# Side-chain preferences of a minibinder against a DUF1735 domain protein

The target is a DUF1735 domain-containing protein from Flavobacteriales, and the sequence used here may represent a single domain.

Target sequence: MKKLVYLFAFVLAGLISCEPDDICLAETPGTPSLIIVFYDNDQPESKKEVPNLQVKGLGLEAEFYSGTTDSIAIPLKINENSTDFLLSKTENDILFEESITFKHDSYDRFLSRACGYQKIFTNLRTERTNSIVWIESIEIVTDTISDINNTHVKILH

The design under study is a 65-residue minibinder.

Starting sequence: DEYIVELPEGYYLVIRKEDGKFKVLFFSPNNPYRPSISAEKDTFDEAFEIMKDLALLLFGIEVHQ

Backbone model:
Amino acid sequence: MKKLVYLFAFVLAGLISCEPDDICLAETPGTPSLIIVFYDNDQPESKKEVPNLQVKGLGLEAEFYSGTTDSIAIPLKINENSTDFLLSKTENDILFEESITFKHDSYDRFLSRACGYQKIFTNLRTERTNSIVWIESIEIVTDTISDINNTHVKILH
Amino acid sequence: DEYIVELPEGYYLVIRKEDGKFKVLFFSPNNPYRPSISAEKDTFDEAFEIMKDLALLLFGIEVHQ
Repeated sequence: MKKLVYLFAFVLAGLISCEPDDICLAETPGTPSLIIVFYDNDQPESKKEVPNLQVKGLGLEAEFYSGTTDSIAIPLKINENSTDFLLSKTENDILFEESITFKHDSYDRFLSRACGYQKIFTNLRTERTNSIVWIESIEIVTDTISDINNTHVKILH
Repeated sequence: DEYIVELPEGYYLVIRKEDGKFKVLFFSPNNPYRPSISAEKDTFDEAFEIMKDLALLLFGIEVHQ
């Protein structure tokens, strides 16, 4: 009887010693996207949809986004410090196009043995050298991109 | 049923047929269950063009069919 009780207690102790970082859960975030939200330049606290917004990598053909929206999630280049996009809208059958360059740094944050590392983007900034077409201003709200639960960039148009 | 392109640092792209459509999925190495990017197209060729441009955008890598 005493030996069976010790064996049972030893098995129970083994069951509770599982390490948390041996499991990588599906809700564990991957590489975060850049969250851009669009606002009205005349009423800067009011979101404003972009009609028929189209987002492409600069010089690329595929549409990473297409539709009328006030919010997008777009990727940043992983192995370099600059990502170039072409943002277009169609309003009253007129196409407006403008390019934006995002500059960024990155580091790998350790999550756990099971999940490995997550890419985090930092020091987010934007560059424009061309005249304004339809994007009046670009505001960096959060220069560290570590999740998708908040706005990183506000675009006034 | 899946077309897989391996990228540097354990990243990869997948084209998966679901519900009569073709999904383009981008996975980071830390989460094999939830893509960081997803897009959907009616044909494989359209999905392949998105995947090709994603590889160029994210890593500067040309993918050939």

The site on the target includes a loop running from C24 to S33, the nearby strand residues C115 to K119, and a largely nonpolar surface around L60, F64, P75, I78 and F85. All structures and binding effects described here are computed, not measured. Each step mutates the best design so far, called the baseline, and is compared with it.

## The binder's helix and the loop around position 30

Step 1 combines Y33Q and F59N, following which the target is predicted to be bound less well than by the baseline. The binder's Y33 lies against target A26, whereas glutamine only grazes target C24. At the end of the helix, N59 keeps the contact with target I78 but loses the packing and hydrogen bond that F59 has with target N79. Both mutations remove an aromatic ring, and their effects cannot be separated.

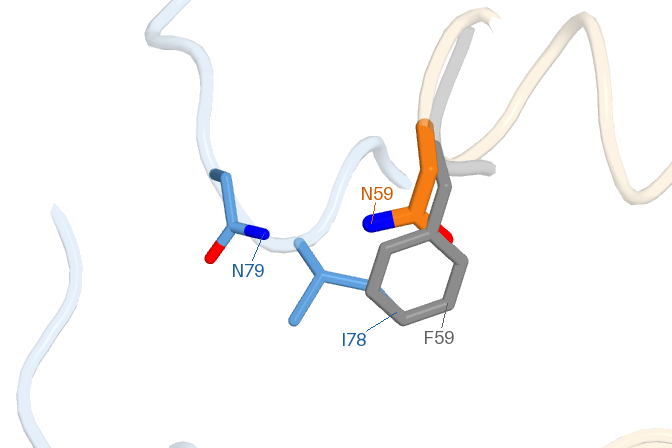
F59N beside target I78 and N79, with the old side chain in gray, the new one in orange and target residues in blue. Dashes in these pictures mark polar contacts in a single prediction; the text goes by what most predictions agree on, which may be fewer bonds.

If D53V is introduced into the helix in step 2, binding is expected to weaken sharply. The aspartate rests against target L60 and A62 and hydrogen-bonds to the backbone of target E61 and A62. With valine, no reliable placement of the binder emerges. A branched, nonpolar group probably fits poorly against this exposed backbone.

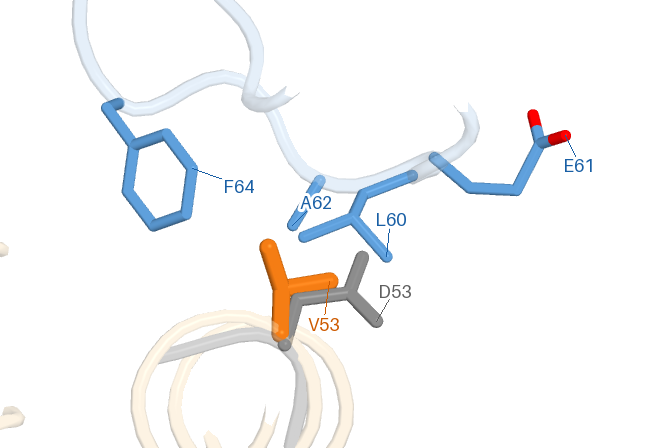
D53V, laid onto the earlier design's pose, with target L60, E61, A62 and F64.

In the modelling of step 3, E49A appears to be neutral. Glutamate and alanine at this helix position both lie at the very edge of contact with target A62, so there seems little to lose. The baseline is retained.

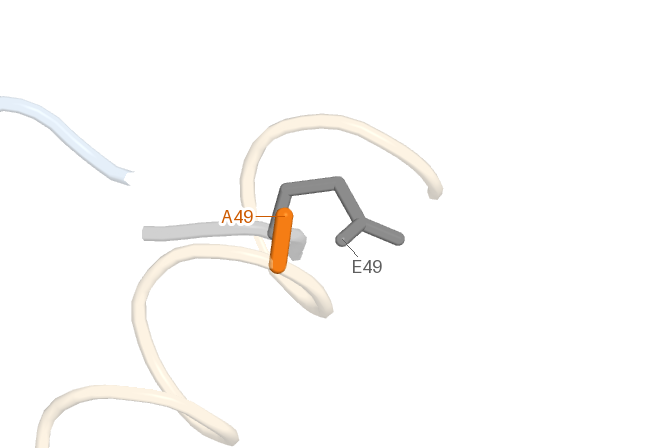
E49A, with no target residue close enough to be drawn.

Following I50K in step 4, predicted binding is far poorer. The binder's I50, also on the helix, sits against target A62, and the lysine variant cannot be positioned with confidence. The likely cause is the cost of putting a charge into a nonpolar contact.

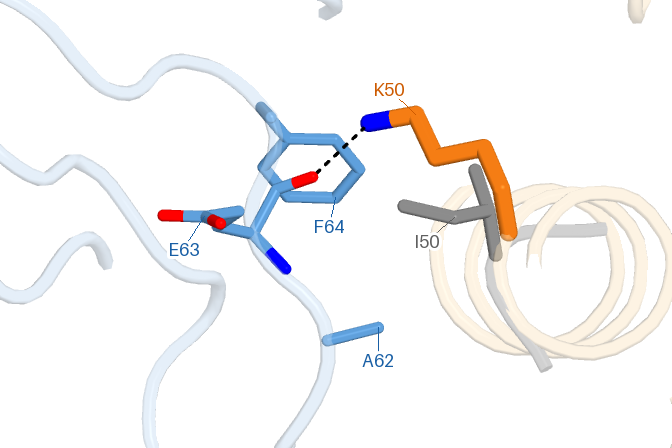
I50K with target A62, E63 and F64.

If N30Q is made in the binder's loop in step 5, computed binding weakens. Asparagine hydrogen-bonds to the backbone of target P29 and touches target L111, Y117 and Q118. The longer glutamine bonds to the backbone of Y117 instead and leaves L111. Hydrogen bonds from binder S28 to target T31 and from binder L56 to target K77 also disappear, suggesting that the extra length disturbs the wider fit.

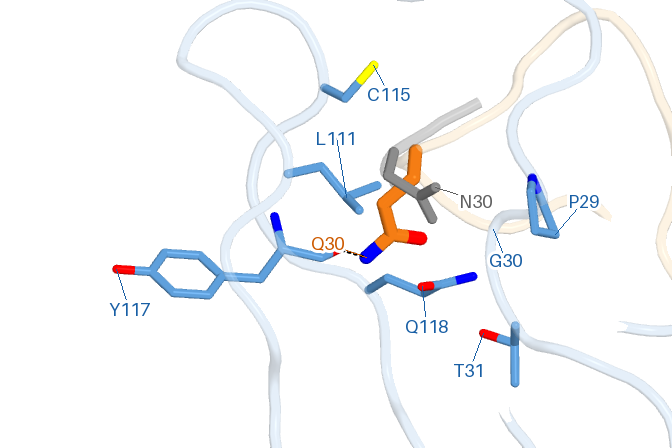
N30Q with target P29, G30, L111, Y117 and Q118.

In step 6, Y33A with D53W appears, by prediction, to compromise binding severely, and the complex has no dependable arrangement. Alanine removes the ring that meets target A26, while tryptophan puts a bulky group where aspartate bonds to the backbone of target E61 and A62. Either could be responsible. The starting design remains the baseline.

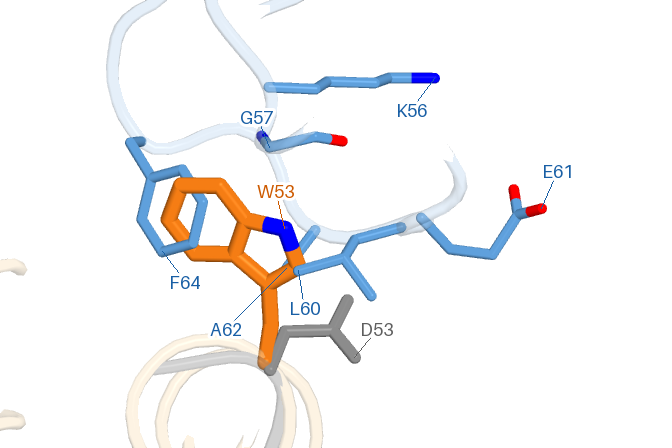
D53W, laid onto the earlier design's pose, with target L60, E61, A62 and F64.

## Loop position 31 and helix positions 53 and 58

Following N31M and L58V in step 7, the target is predicted to be bound better. The binder's N31 hydrogen-bonds to the backbone of target A26 and T28, whereas methionine lies along target C24, T28, P29, G30 and C115. On the helix, V58 loses leucine's packing on target I78 but keeps the backbone hydrogen bond to it and the contact with target P75.

Elsewhere, binder R34 and S36 gain hydrogen bonds to target E27 and S33, respectively, while binder E9 loses its salt bridge with target K119. Broader coverage of the target's loop may explain the improvement, but neither mutation can be credited alone. Both enter the baseline.

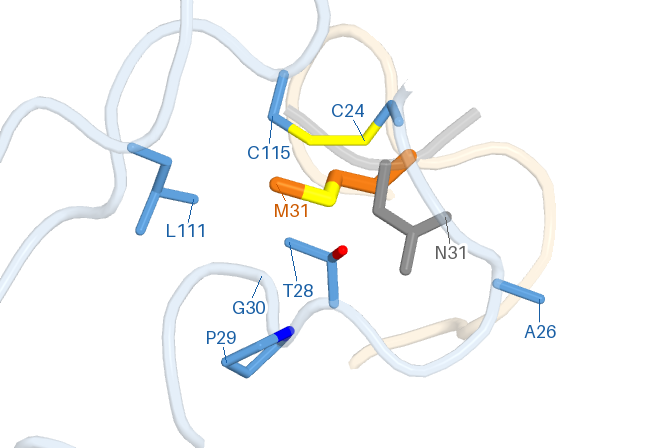
N31M with target C24, A26, T28, P29, G30 and C115.

If D53S is introduced in step 8, binding is expected to stay about the same, and the baseline stands. Serine scarcely reaches target L60, E61 and A62 and lacks the aspartate's hydrogen bonds, while binder K41 gains a salt bridge with target E63. Those hydrogen bonds therefore seem dispensable, provided the replacement is small and polar.

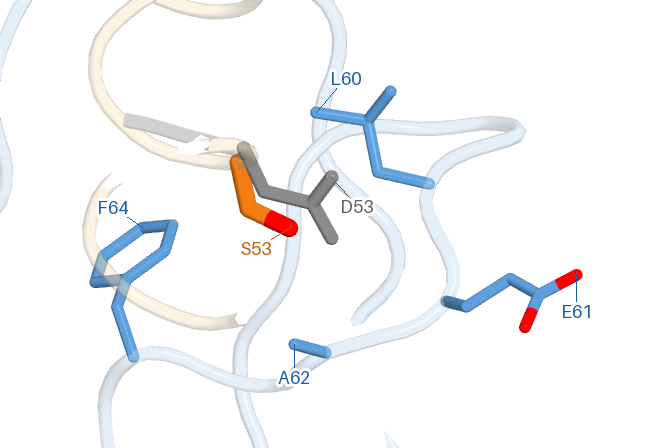
D53S with target L60, E61, A62 and F64.

The prediction for step 9 is that D53Y greatly compromises binding. The binder adopts a different pose, with the tyrosine against target I94 and away from the aspartate's partners, target L60 to F64. Read alongside valine and serine, this suggests that position 53 accepts neither a large ring nor a branched nonpolar group.

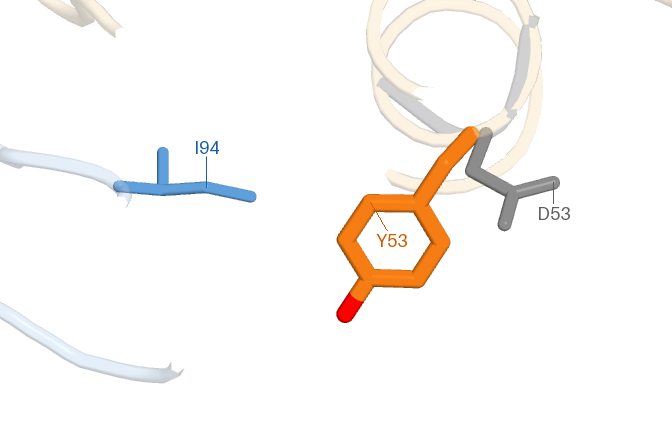
D53Y with target I94, the old binder laid onto the new pose.

Following M31R in step 10, modelled binding is stronger than the baseline's. Arginine keeps methionine's packing on target C24, T28, P29, G30 and C115 and adds hydrogen bonds to the backbone of T28, P29 and C115. Its long stem can cover the same surface while its guanidinium group donates to backbone carbonyls, which plausibly accounts for the gain. R31 is carried forward.

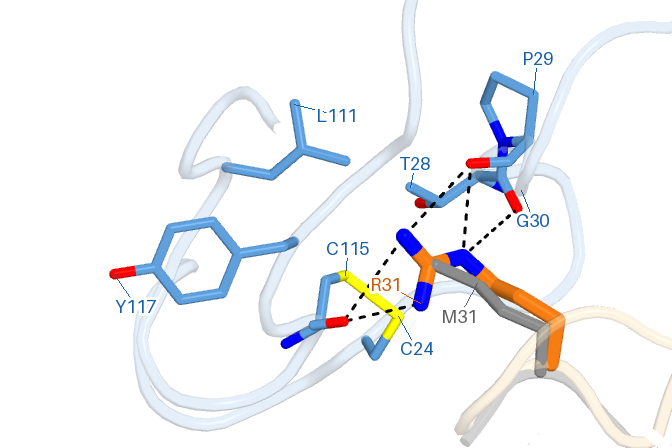
M31R with target C24, T28, P29, G30 and C115.

If R31N restores the original residue in step 11, binding is predicted to weaken. Asparagine bonds again to the backbone of target A26 and T28 but gives up the packing and the reach to target C115. Binder N30 regains contacts with target P29 and L111, apparently without making up the loss. Arginine is thus favored over both alternatives and stays in the baseline.

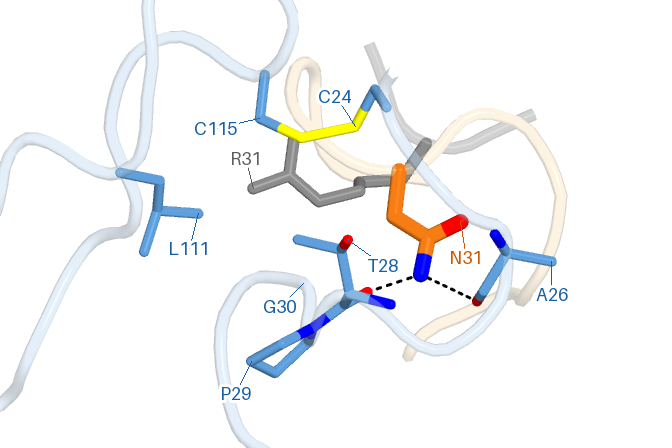
R31N with target C24, A26, T28, P29 and C115.

## The binder's fourth strand and the preceding loop

In the calculations for step 12, S36R appears to compromise binding. Arginine on this strand preserves serine's hydrogen bonds to target T31 and S33 and adds packing on T31, while binder R34 stops packing on target E27. These small changes do not clearly explain the decline.

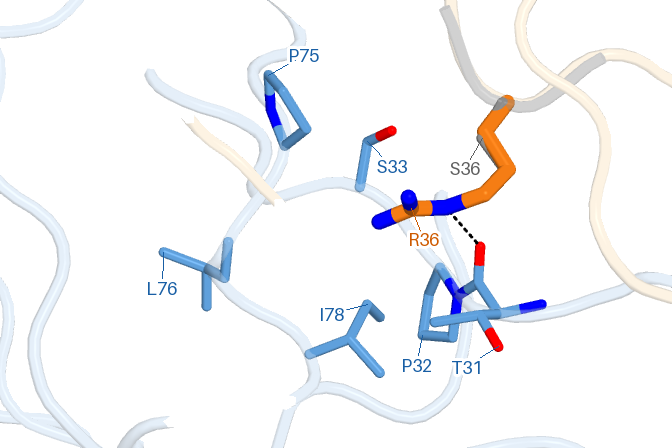
S36R with target T31, P32, S33, P75 and I78.

Following I37F in step 13, the target is expected to be bound better. Isoleucine at this strand position touches target I74 and P75, and phenylalanine extends the contact to target F64 and A73. Binder F26 also gains contact with target P75, and binder L57 with target T83. The ring probably fills the nonpolar surface more completely, and F37 joins the baseline.

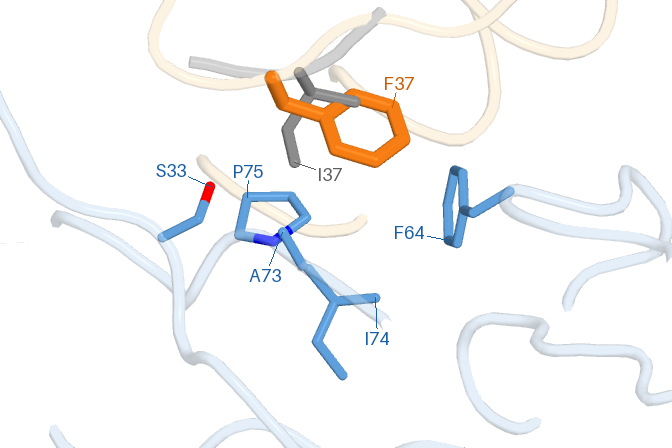
I37F with target F64, A73, I74 and P75.

If S28R is introduced into the binder's loop in step 14, predicted binding weakens. Serine lies against target G30 and T31 and bonds to the backbone of T31. Arginine bonds instead to the backbone of target P29 and C115, and binder Y11 loses its hold on target T31. Since binder R31 already uses P29 and C115 in the baseline, the mutation may trade useful contacts for redundant ones.

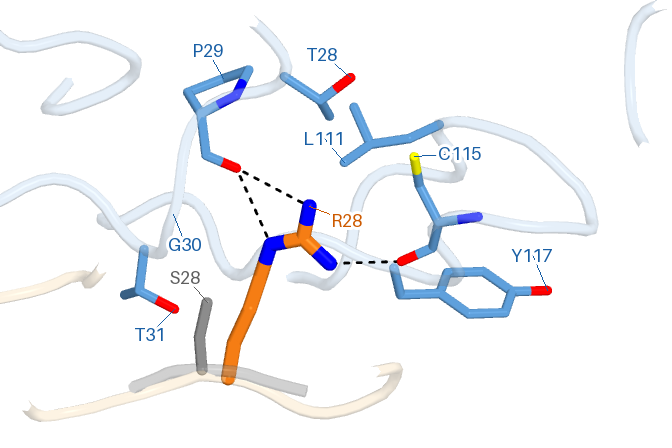
S28R with target P29, G30, T31 and C115.

As modelled in step 15, R34H appears to be neutral and is not adopted. The arginine in this loop hydrogen-bonds to the backbone of target E27 and touches target P29. Histidine rests against both without the hydrogen bond, which seems an even exchange.

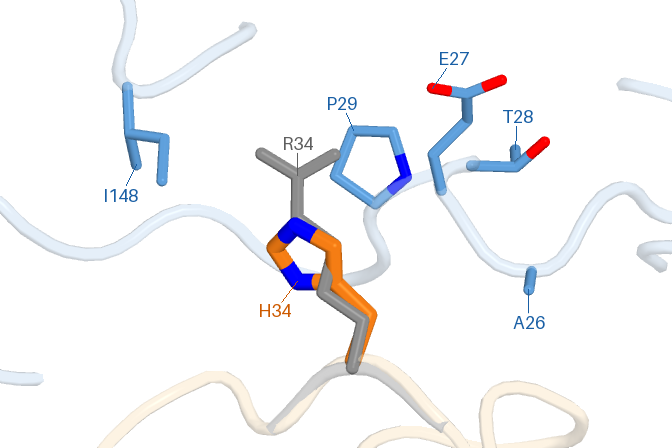
R34H with target A26, E27, T28 and P29.

## The helix face and its aromatic neighbors

Following E49A in step 16, now on the baseline carrying R31, F37 and V58, predicted binding is about unchanged. Either side chain merely brushes target A62, in agreement with step 3, and glutamate is kept.

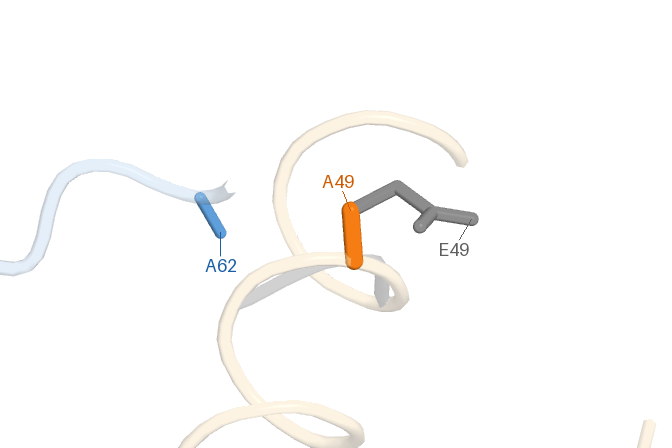
E49A with target A62.

If D53E and L57R are introduced together in step 17, binding is expected to weaken greatly. Glutamate still touches target L60 and F64 but loses the aspartate's backbone hydrogen bonds. Leucine packs among target F64, P75, T83 and F85, whereas arginine leaves this cluster, bonds to the backbone of target D84 and lies beside the like-charged target K77. Lost nonpolar packing and charge repulsion are plausible causes, although the glutamate may also contribute.

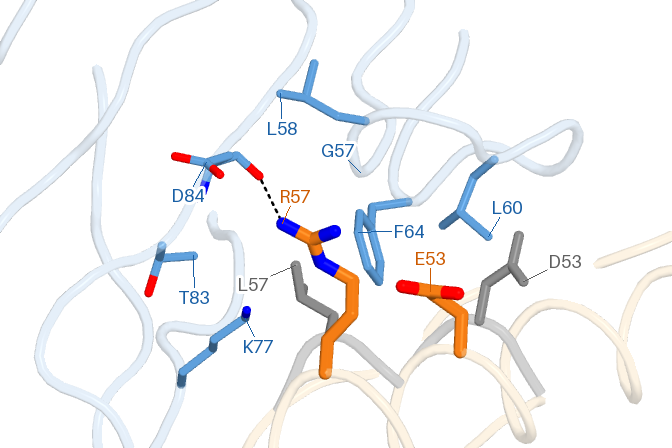
L57R and D53E with target L60, F64, K77, T83 and D84.

In step 18, Y33F with F37K is predicted to compromise binding heavily, and no trustworthy pose is obtained. The first mutation removes only a hydroxyl from the ring against target A26. The second replaces the ring on target F64, A73, I74 and P75 with a charged chain. Lysine is the likelier culprit on chemical grounds, but it is not tested alone.

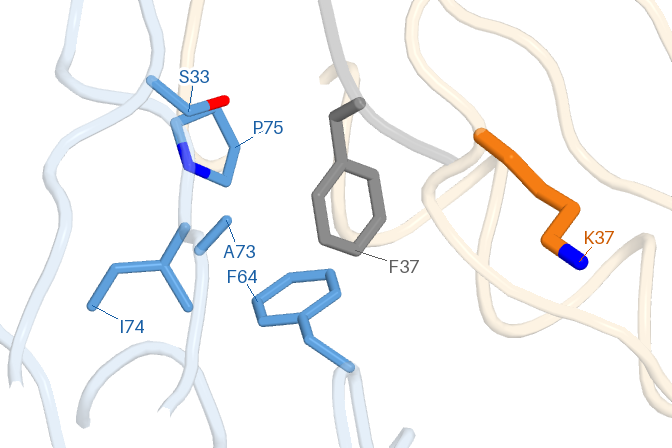
F37K, laid onto the earlier design's pose, with target F64, A73, I74 and P75.

## What the target asks of a binder

The best design is that of step 13, which differs from the start by N31R, I37F and L58V. It is predicted to bind far better than the starting design, with a confidently modelled interface.

Final sequence: DEYIVELPEGYYLVIRKEDGKFKVLFFSPNRPYRPSFSAEKDTFDEAFEIMKDLALLVFGIEVHQ

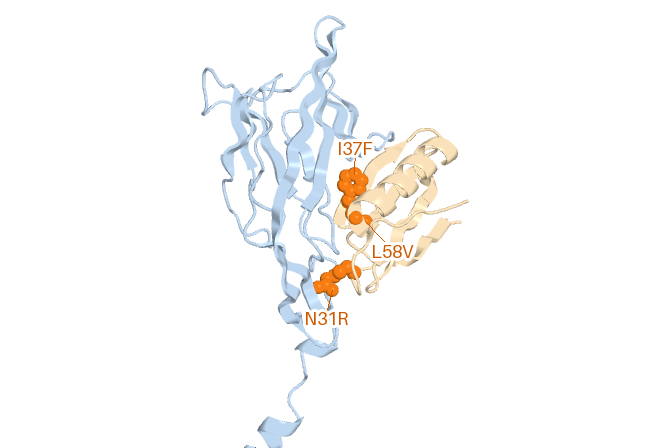
The final complex, with the target in pale blue, the binder in pale orange and side chains that differ from the start as orange spheres.

Against the target's loop and C115, the predictions favor arginine at binder position 31, which both packs and donates hydrogen bonds to the backbone. Nearby, they favor the shorter polar residues S28, N30 and S36 over the longer replacements tried, with binder Y11, S28 and S36 engaging target T31.

Against the surface around target F64, P75 and I78, the predictions favor phenylalanine at binder position 37, supported by nonpolar residues at 26, 50, 54 and 56 to 59. The evidence for L57, V58 and F59, like that for Y33 in the loop, comes only from paired mutations. Position 53 is best kept small and polar, as aspartate or serine, while position 34 tolerates histidine and position 49 alanine. The predictions argue most strongly against valine or a large ring at position 53 and against positive charge in the nonpolar face, shown directly at position 50 and suggested at 37 and 57.